Interviewer: The target is an Hpt domain-containing protein from a Bacteroidota bacterium: MHTNLDYLRKVTESNEDMMKELIVIFKDQSLQLMDQLTGALQNKDWKAIAQLAHKAKSNVAVMGMQEMADELKKLELWAREQKNTEEYGKIIEKYKLVTQEALNELKEYLI

The starting design is an 89-residue minibinder: SRAMAFIQALIVTMEIESFEDSLRAEELLEEIEAGELSPEKIEELREAVERGFRRAAAAARSSGAPPSKIERLERLARIALREIERLAQ

Co-folded model of the target and the binder:
């Protein structure tokens, strides 16, 4: 299980409509970021990867996905220095897989 | 902190329209988390977040977004600003 909603419930005071809104935002941003990261990698746009990894890190952190957030921070920092570029594809594919699994965990909030 | 994670998520909402404002807000959050908590830093954070949401709402209006999307952005802004005020306590 990748998600932990304890924080989200606390700051929304368990308001179900607000929880759904934030989870819908998470879904929409995640789908966009997955596509943008794939395109940035294909174009070897390392500056774009750093910016997109930063956004993705923040997005997954809200859903309590700390392991994925730590890997995206690593990707962000590497891309800022253009280091370890051979590892970027693996992290981006993990991000896509883990995020798809997280969205399945959150399906009940997405109706 | 938990409040900072929530504010970061709302800043992601702004980043479609103002990446520079999002970067500044996150720099301020990192400084505050490292122990540089001051009224000046908190006010600077509030201003960056408020400006980012204002720009996001303006962009949504100019693109013809429905009133419900504008209302959502305004509600998220109120939540983010409330969490920033809690940093001052």
């Amino acid at each position: 299980m990748h998600t932990n909603l304890d924080y989200l419930r606390k700051v929304t005071e368990s308001n179900e409509d607000m929880m759904k809104e934030l989870i819908v935002i998470f879904k929409d941003q995640s789908l966009q970021l997955m596509d943008q990261l794939t395109g940035a990698l294909q174009n070897k746009d390392w500056k774009a990867i750093a910016q997109l990894a930063h956004k993705a890190k923040s997005n997954v952190a809200v859903m309590g996905m700390q392991e994925m957030a730590d890997e995206l921070k690593k990707l962000e920092l590497w891309a800022r220095e253009q280091k370890n570029t051979e590892e970027y594809g693996k992290i981006i594919e993990k991000y896509k897989l883990v995020t798809q699994e997280a969205l399945n965990e959150l399906k009940e909030y997405l109706i | 902190s938990r409040a900072m994670a929530f504010i970061q998520a709302l800043i992601v909402t702004m980043e479609i329209e103002s990446f520079e404002d999002s970067l500044r807000a996150e720099e301020l959050l990192e400084e505050i988390e490292a122990g540089e908590l001051s009224p000046e830093k908190i006010e600077e954070l509030r201003e960056a977040v408020e400006r980012g949401f204002r720009r996001a709402a303006a962009a949504a209006r100019s693109s013809g977004a429905p009133p419900s999307k504008i209302e959502r952005l305004e509600r998220l802004a109120r939540i983010a600003l409330r969490e920033i005020e809690r940093l001052a306590q």

How does it sit on the target?

Designer: It has no reliable placement. All structures and outcomes here are computed, not measured. Each step edits the binder and is compared with the template, the best design so far.

Interviewer: The first step is R2Q, with no settled contacts to go on. Would binding get stronger?

Designer: No, it is predicted to stay about the same, so the template stands. Q2 lies against target Y7 and hydrogen-bonds to the backbone of target A61, apparently to little effect.

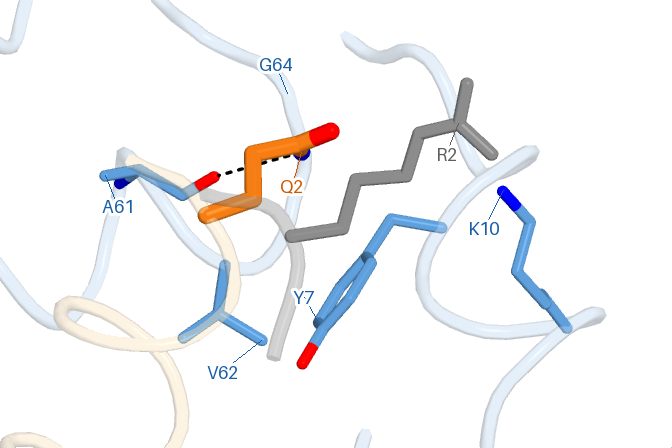
Binder edit R2Q near target Y7 and A61, with the old side chain gray, the new one orange and target residues blue. Each close-up shows one of several predicted models, with close polar atoms joined by dashes; the text goes by what most predictions agree on, which may be fewer bonds.

Interviewer: Would A9M, also in the unplaced first helix, make the binder better?

Designer: Probably, yes, and by a lot. M9 nestles against target L22, I25 and V62. A long, flexible side chain likely anchors the helix on this hydrophobic patch as alanine cannot. This becomes the template.

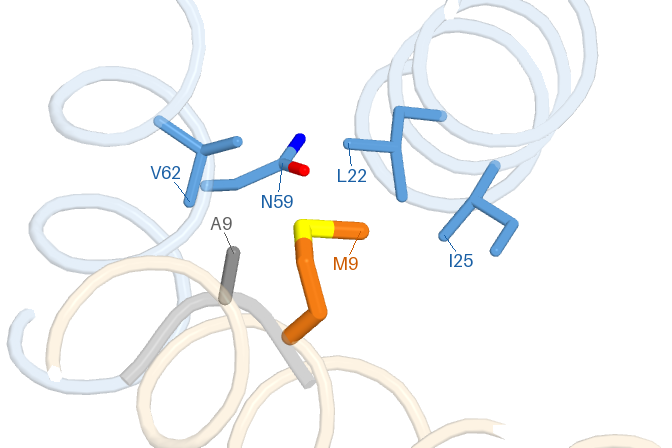
Binder edit A9M with target L22, I25, N59 and V62.

Interviewer: Next is M9F/F19G. M9 holds that patch, and binder F19 rests on target Q51 and K55. Which way would binding move?

Designer: Downward, in the prediction. F9 also reaches target F26, Q29 and N59, but G19 loses its hold and the pose shifts. The rigid ring may fit poorly, or glycine may loosen the second helix.

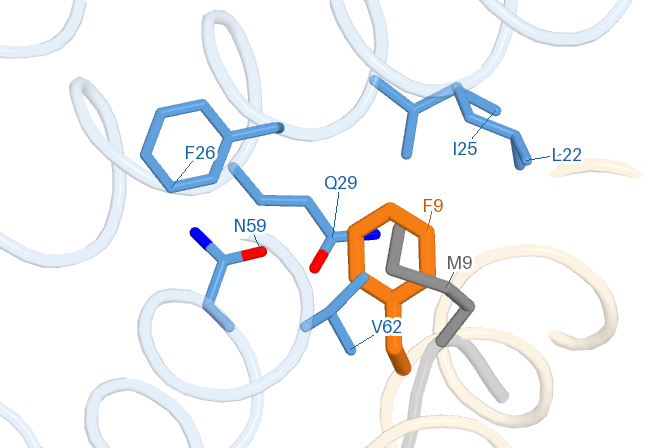
Binder edit M9F with target L22, I25, F26, Q29, N59 and V62.

Interviewer: In V12N/E30R, V12 touches target Q29, K55, S58 and N59, while E30 has no steady partner. Tighter or looser?

Designer: Tighter, as modelled, and both edits enter the template. The pose shifts, with N12 against target K55. R30 leans on target H54 and forms a salt bridge with target E76, despite the positive target R80 nearby. Asparagine may suit these polar surroundings and arginine adds reach, but neither can take sole credit.

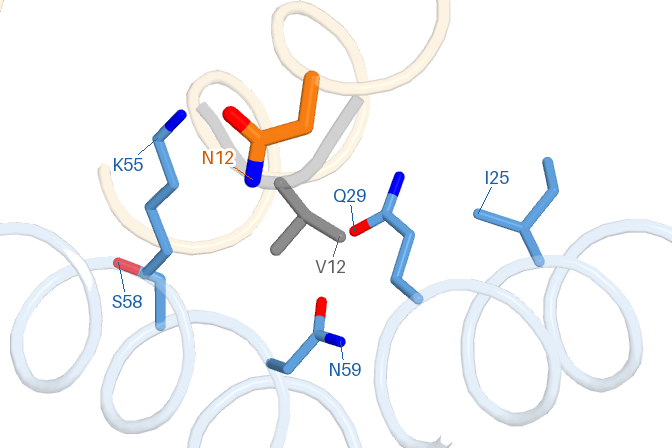
Binder edit V12N with target Q29, K55, S58 and N59.

Interviewer: E33 only grazes target H54. Which binds more tightly, E33I or the template?

Designer: The template is predicted to. I33 still only brushes H54, while binder R30 loses target H54 and E76. The cost may come from unsettling that neighbor.

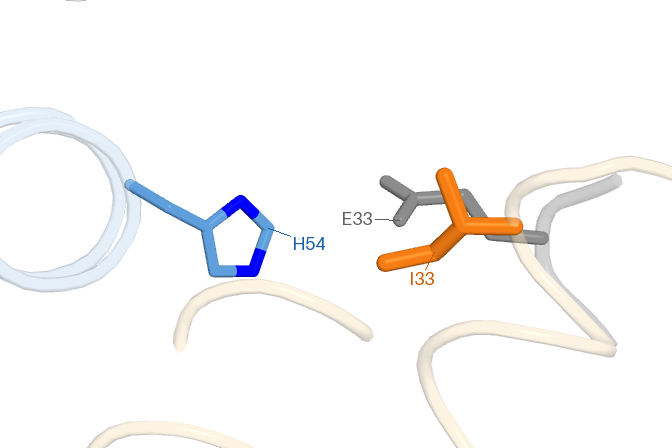
Binder edit E33I beside target H54.

Interviewer: Now F6L/E74R. F6 sits against target Y7, V11, L22 and V62, and E74 has no lasting contact. Would binding strengthen?

Designer: No, it is predicted to weaken sharply. L6 falls short of target L22, and R74 finds no partner. New hydrogen bonds form elsewhere, but binder E15 loses its salt bridge to target K55 and binder R30 leaves target H54, which may matter more.

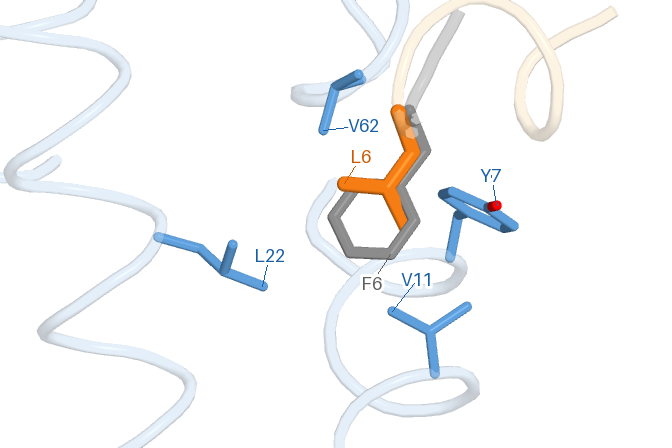
Binder edit F6L with target Y7, V11, L22 and V62.

Interviewer: Would F6L/A60L be an improvement? It changes the same ring, plus an alanine away from the interface.

Designer: Probably not; it looks unchanged, and the template stays. L6 again misses target L22, and L60 stays clear of the target. So leucine can be tolerated at position 6. That casts suspicion on E74R in the previous step, unless A60L compensates here.

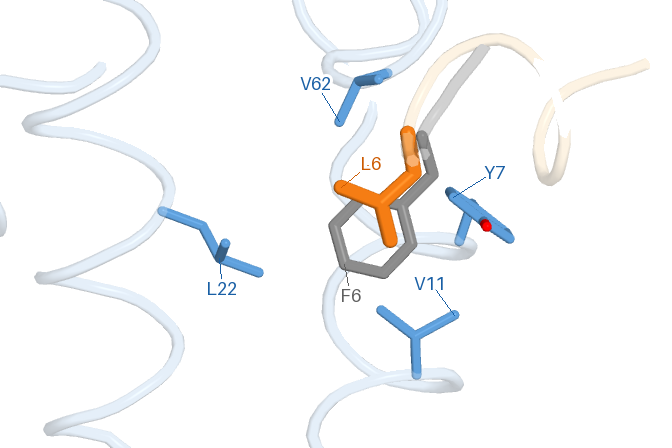
Binder edit F6L among target Y7, V11, L22 and V62.

Interviewer: N12 rests on target K55. Where would N12E take binding?

Designer: Steeply down, by the prediction. E12 forms a salt bridge with K55, but binder E15 loses its own, and binder R30 loses its bridge to target E76. The two glutamates probably compete for one lysine.

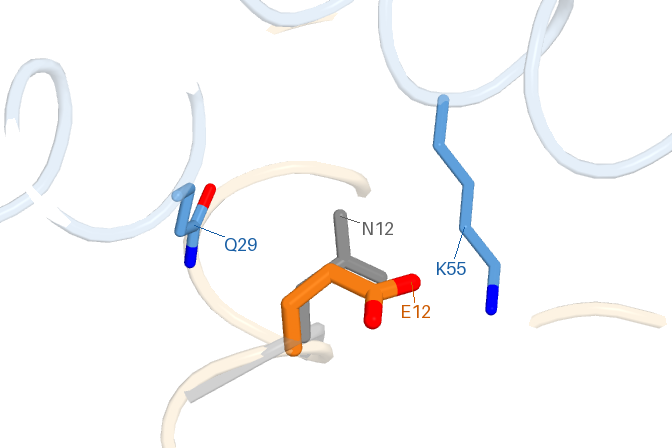
Binder edit N12E with target Q29 and K55.

Interviewer: Q8H/R30I changes Q8, which lies on target S58, and R30, which engages target H54 and E76. More tightly or more loosely?

Designer: Far more loosely, as computed. H8 hardly reaches S58, I30 has no steady partner, and the binder adopts a different pose. Losing arginine's reach and charge is a plausible cause, though Q8H may contribute.

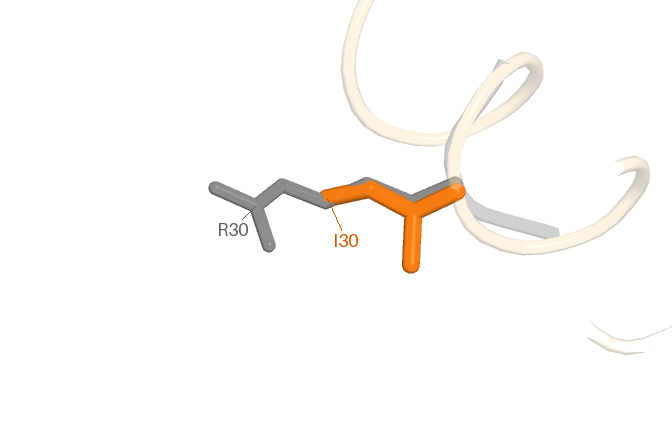
Binder edit R30I, with the old binder laid onto the new pose and no target residue close enough to draw.

Interviewer: R72 touches target I25, and I79 touches target M18. How does R72F/I79W compare with the template?

Designer: The template wins the prediction by a wide margin. F72 keeps I25, and W79 adds target L22 to M18. The contacts don't explain the drop, although bulky rings might crowd the fourth helix.

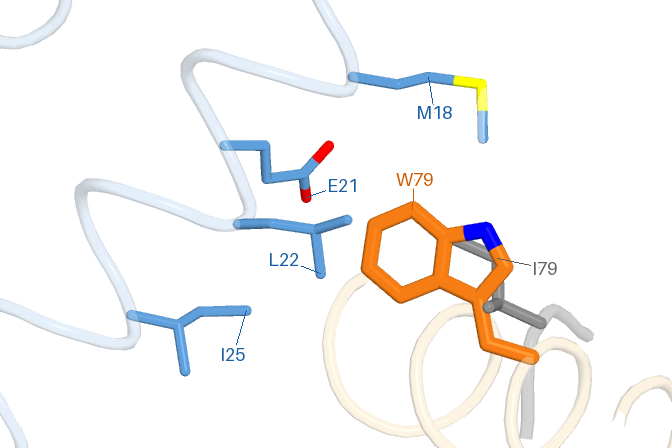
Binder edit I79W with target M18, E21, L22 and I25.

Interviewer: E15A/I79T replaces the partners of target K55 and M18. Would binding get stronger?

Designer: No, it is expected to weaken. A15 cannot form the salt bridge, T79 moves to target V11, and binder R75 loses its bridge to target E21. Both the lost charge pairs and the lost hydrophobic cover could contribute.

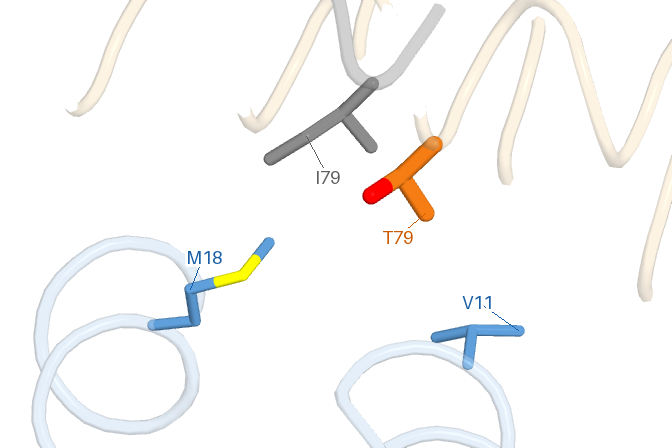
Binder edit I79T with target V11 and M18.

Interviewer: In this template, R2 lies on target Y7 and hydrogen-bonds to the backbone of target A61. Would R2P help?

Designer: Probably not; it looks worse. P2 keeps Y7 but cannot donate that hydrogen bond, which may be the cost.

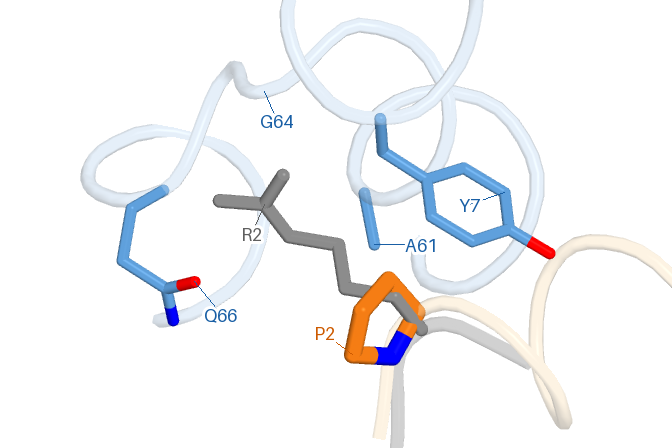
Binder edit R2P with target Y7, A61, G64 and Q66.

Interviewer: N12L returns to the asparagine beside target K55. In what direction would binding go?

Designer: Far downward, in the model. L12 turns to target I25, Q29 and N59, and the binder sits differently. Leucine may pull the helix toward hydrophobic surface at the expense of the overall fit.

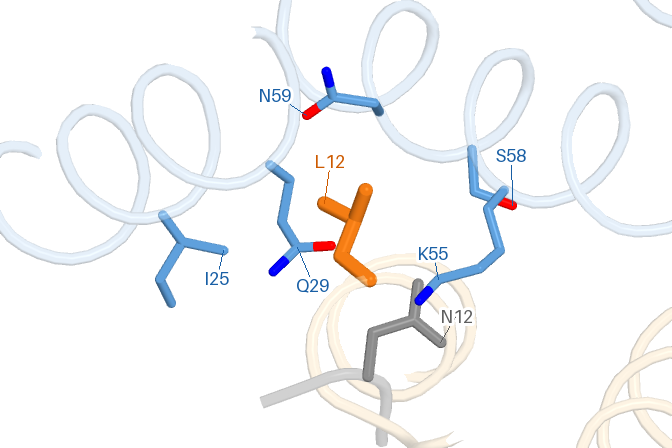
Binder edit N12L with target I25, Q29, K55, S58 and N59.

Interviewer: In L10W/R30M, L10 just skims target L22, and R30 holds target H54 and E76. Tighter or looser?

Designer: Much looser, the prediction says. Neither new residue keeps a steady contact, and the pose shifts, taking binder R2 and F6 off target Y7. Methionine has length but no charge, which again points to R30, though tryptophan could also be disruptive.

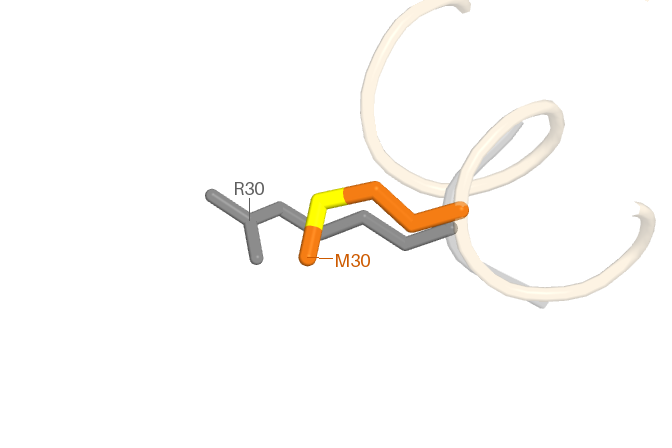
Binder edit R30M, with the old binder laid onto the new pose and no target residue near enough to show.

Interviewer: M9 now contacts target I25, Q29, N59 and V62, and binder L76 shares I25. Which binds better, M9R/L76F or the template?

Designer: The template is predicted to, by far. The variant has no dependable placement at all. A charge on the hydrophobic patch is the likely trouble, but L76F cannot be cleared.

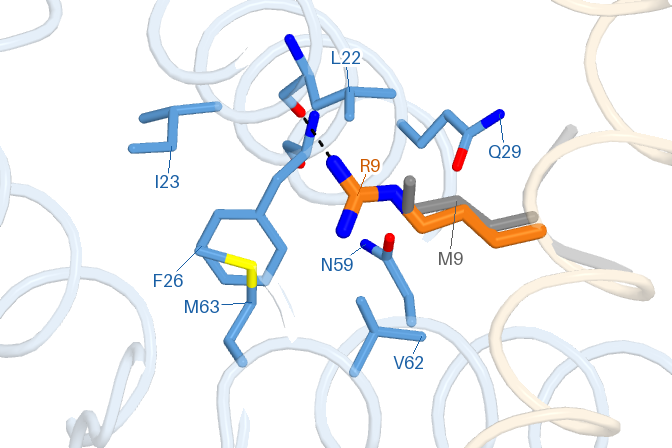
Binder edit M9R with target L22, F26, Q29, N59 and V62.

Interviewer: With E31R/R72Q, E31 has no regular partner and R72 lies on target I25. Would binding strengthen?

Designer: Yes, it is predicted to, and this becomes the template. Q72 rests against target E21 and hydrogen-bonds to it, while R31 stays out of contact. The compact amide may suit this polar edge, though the charge reversal at position 31 could help indirectly.

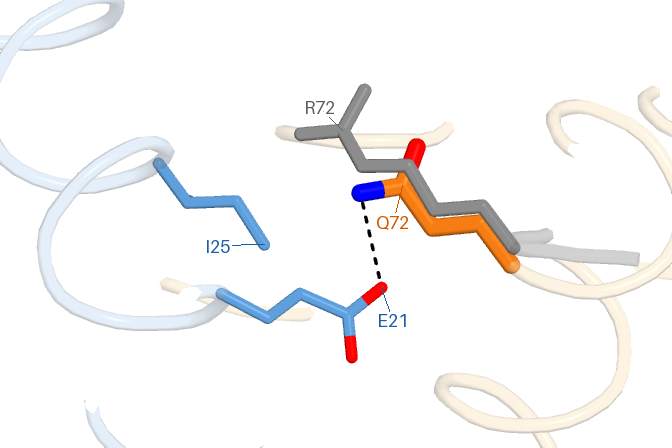
Binder edit R72Q with target E21 and I25.

Interviewer: I79V/E83D shortens the residue on target M18 and one that brushes target Y7. Would that be better?

Designer: Probably not; it looks much worse. V79 keeps M18, D83 loses Y7, and binder R30 slips off target H54. These small contact changes don't readily explain so large a fall.

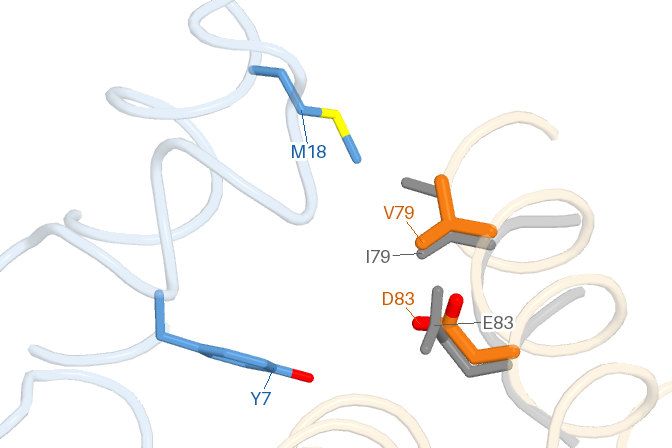
Binder edits I79V and E83D with target Y7 and M18.

Interviewer: E15D/Q72V changes the salt bridge to target K55 and the hydrogen bond to target E21. Which way would binding move?

Designer: Sharply downward, as modelled. D15 only grazes target Q32 and K55, and V72 touches target E21 and I25 without the hydrogen bond. The pose shifts, and binder R30 leaves target H54. Aspartate seems too short, and valine has no polar group to offer.

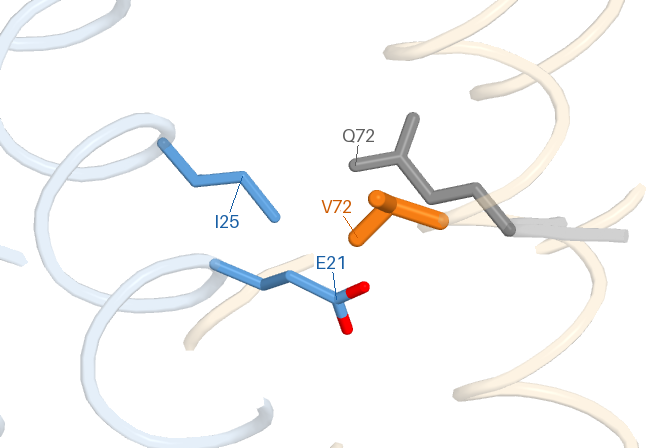
Binder edit Q72V with target E21 and I25.

Interviewer: Which design is best overall?

Designer: The one carrying A9M/V12N/E30R/E31R/R72Q, which has a confident interface and is predicted to bind far better than the start: SRAMAFIQMLINTMEIESFEDSLRAEELLRRIEAGELSPEKIEELREAVERGFRRAAAAARSSGAPPSKIEQLERLARIALREIERLAQ

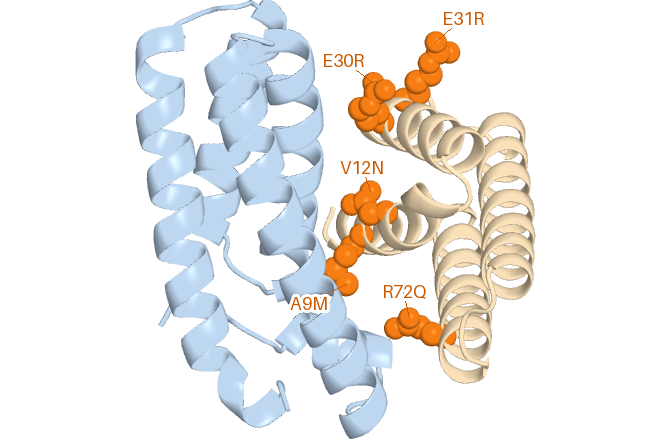
The final complex, with the target pale blue, the binder pale orange and side chains that differ from the start as orange spheres.

Interviewer: What does this target want from a binder?

Designer: The predictions favor a hydrophobic center carried by the first and fourth helices. Binder M9, the clearest single gain, covers target L22, I25 and V62. Binder F6 lies beside it, reaching target Y7 and V11, and leucine can be tolerated there. Binder L76 and I79 supply medium-sized aliphatic chains for target I25 and M18.

Around that center they favor polar side chains of suitable length: binder N12 and E15 at target K55, binder Q72 and R75 at target E21, binder R30 at target H54, and binder R2 near target Y7 and A61.

They disfavor glutamate or leucine at binder position 12, proline at 2 and isoleucine at 33. On weaker evidence from paired edits, they also discourage a charge or ring at 9, shortening 15, hydrophobic replacements at 30 or 72, and resizing 79. A new contact is worth little in these models if it displaces the ones already holding the pose.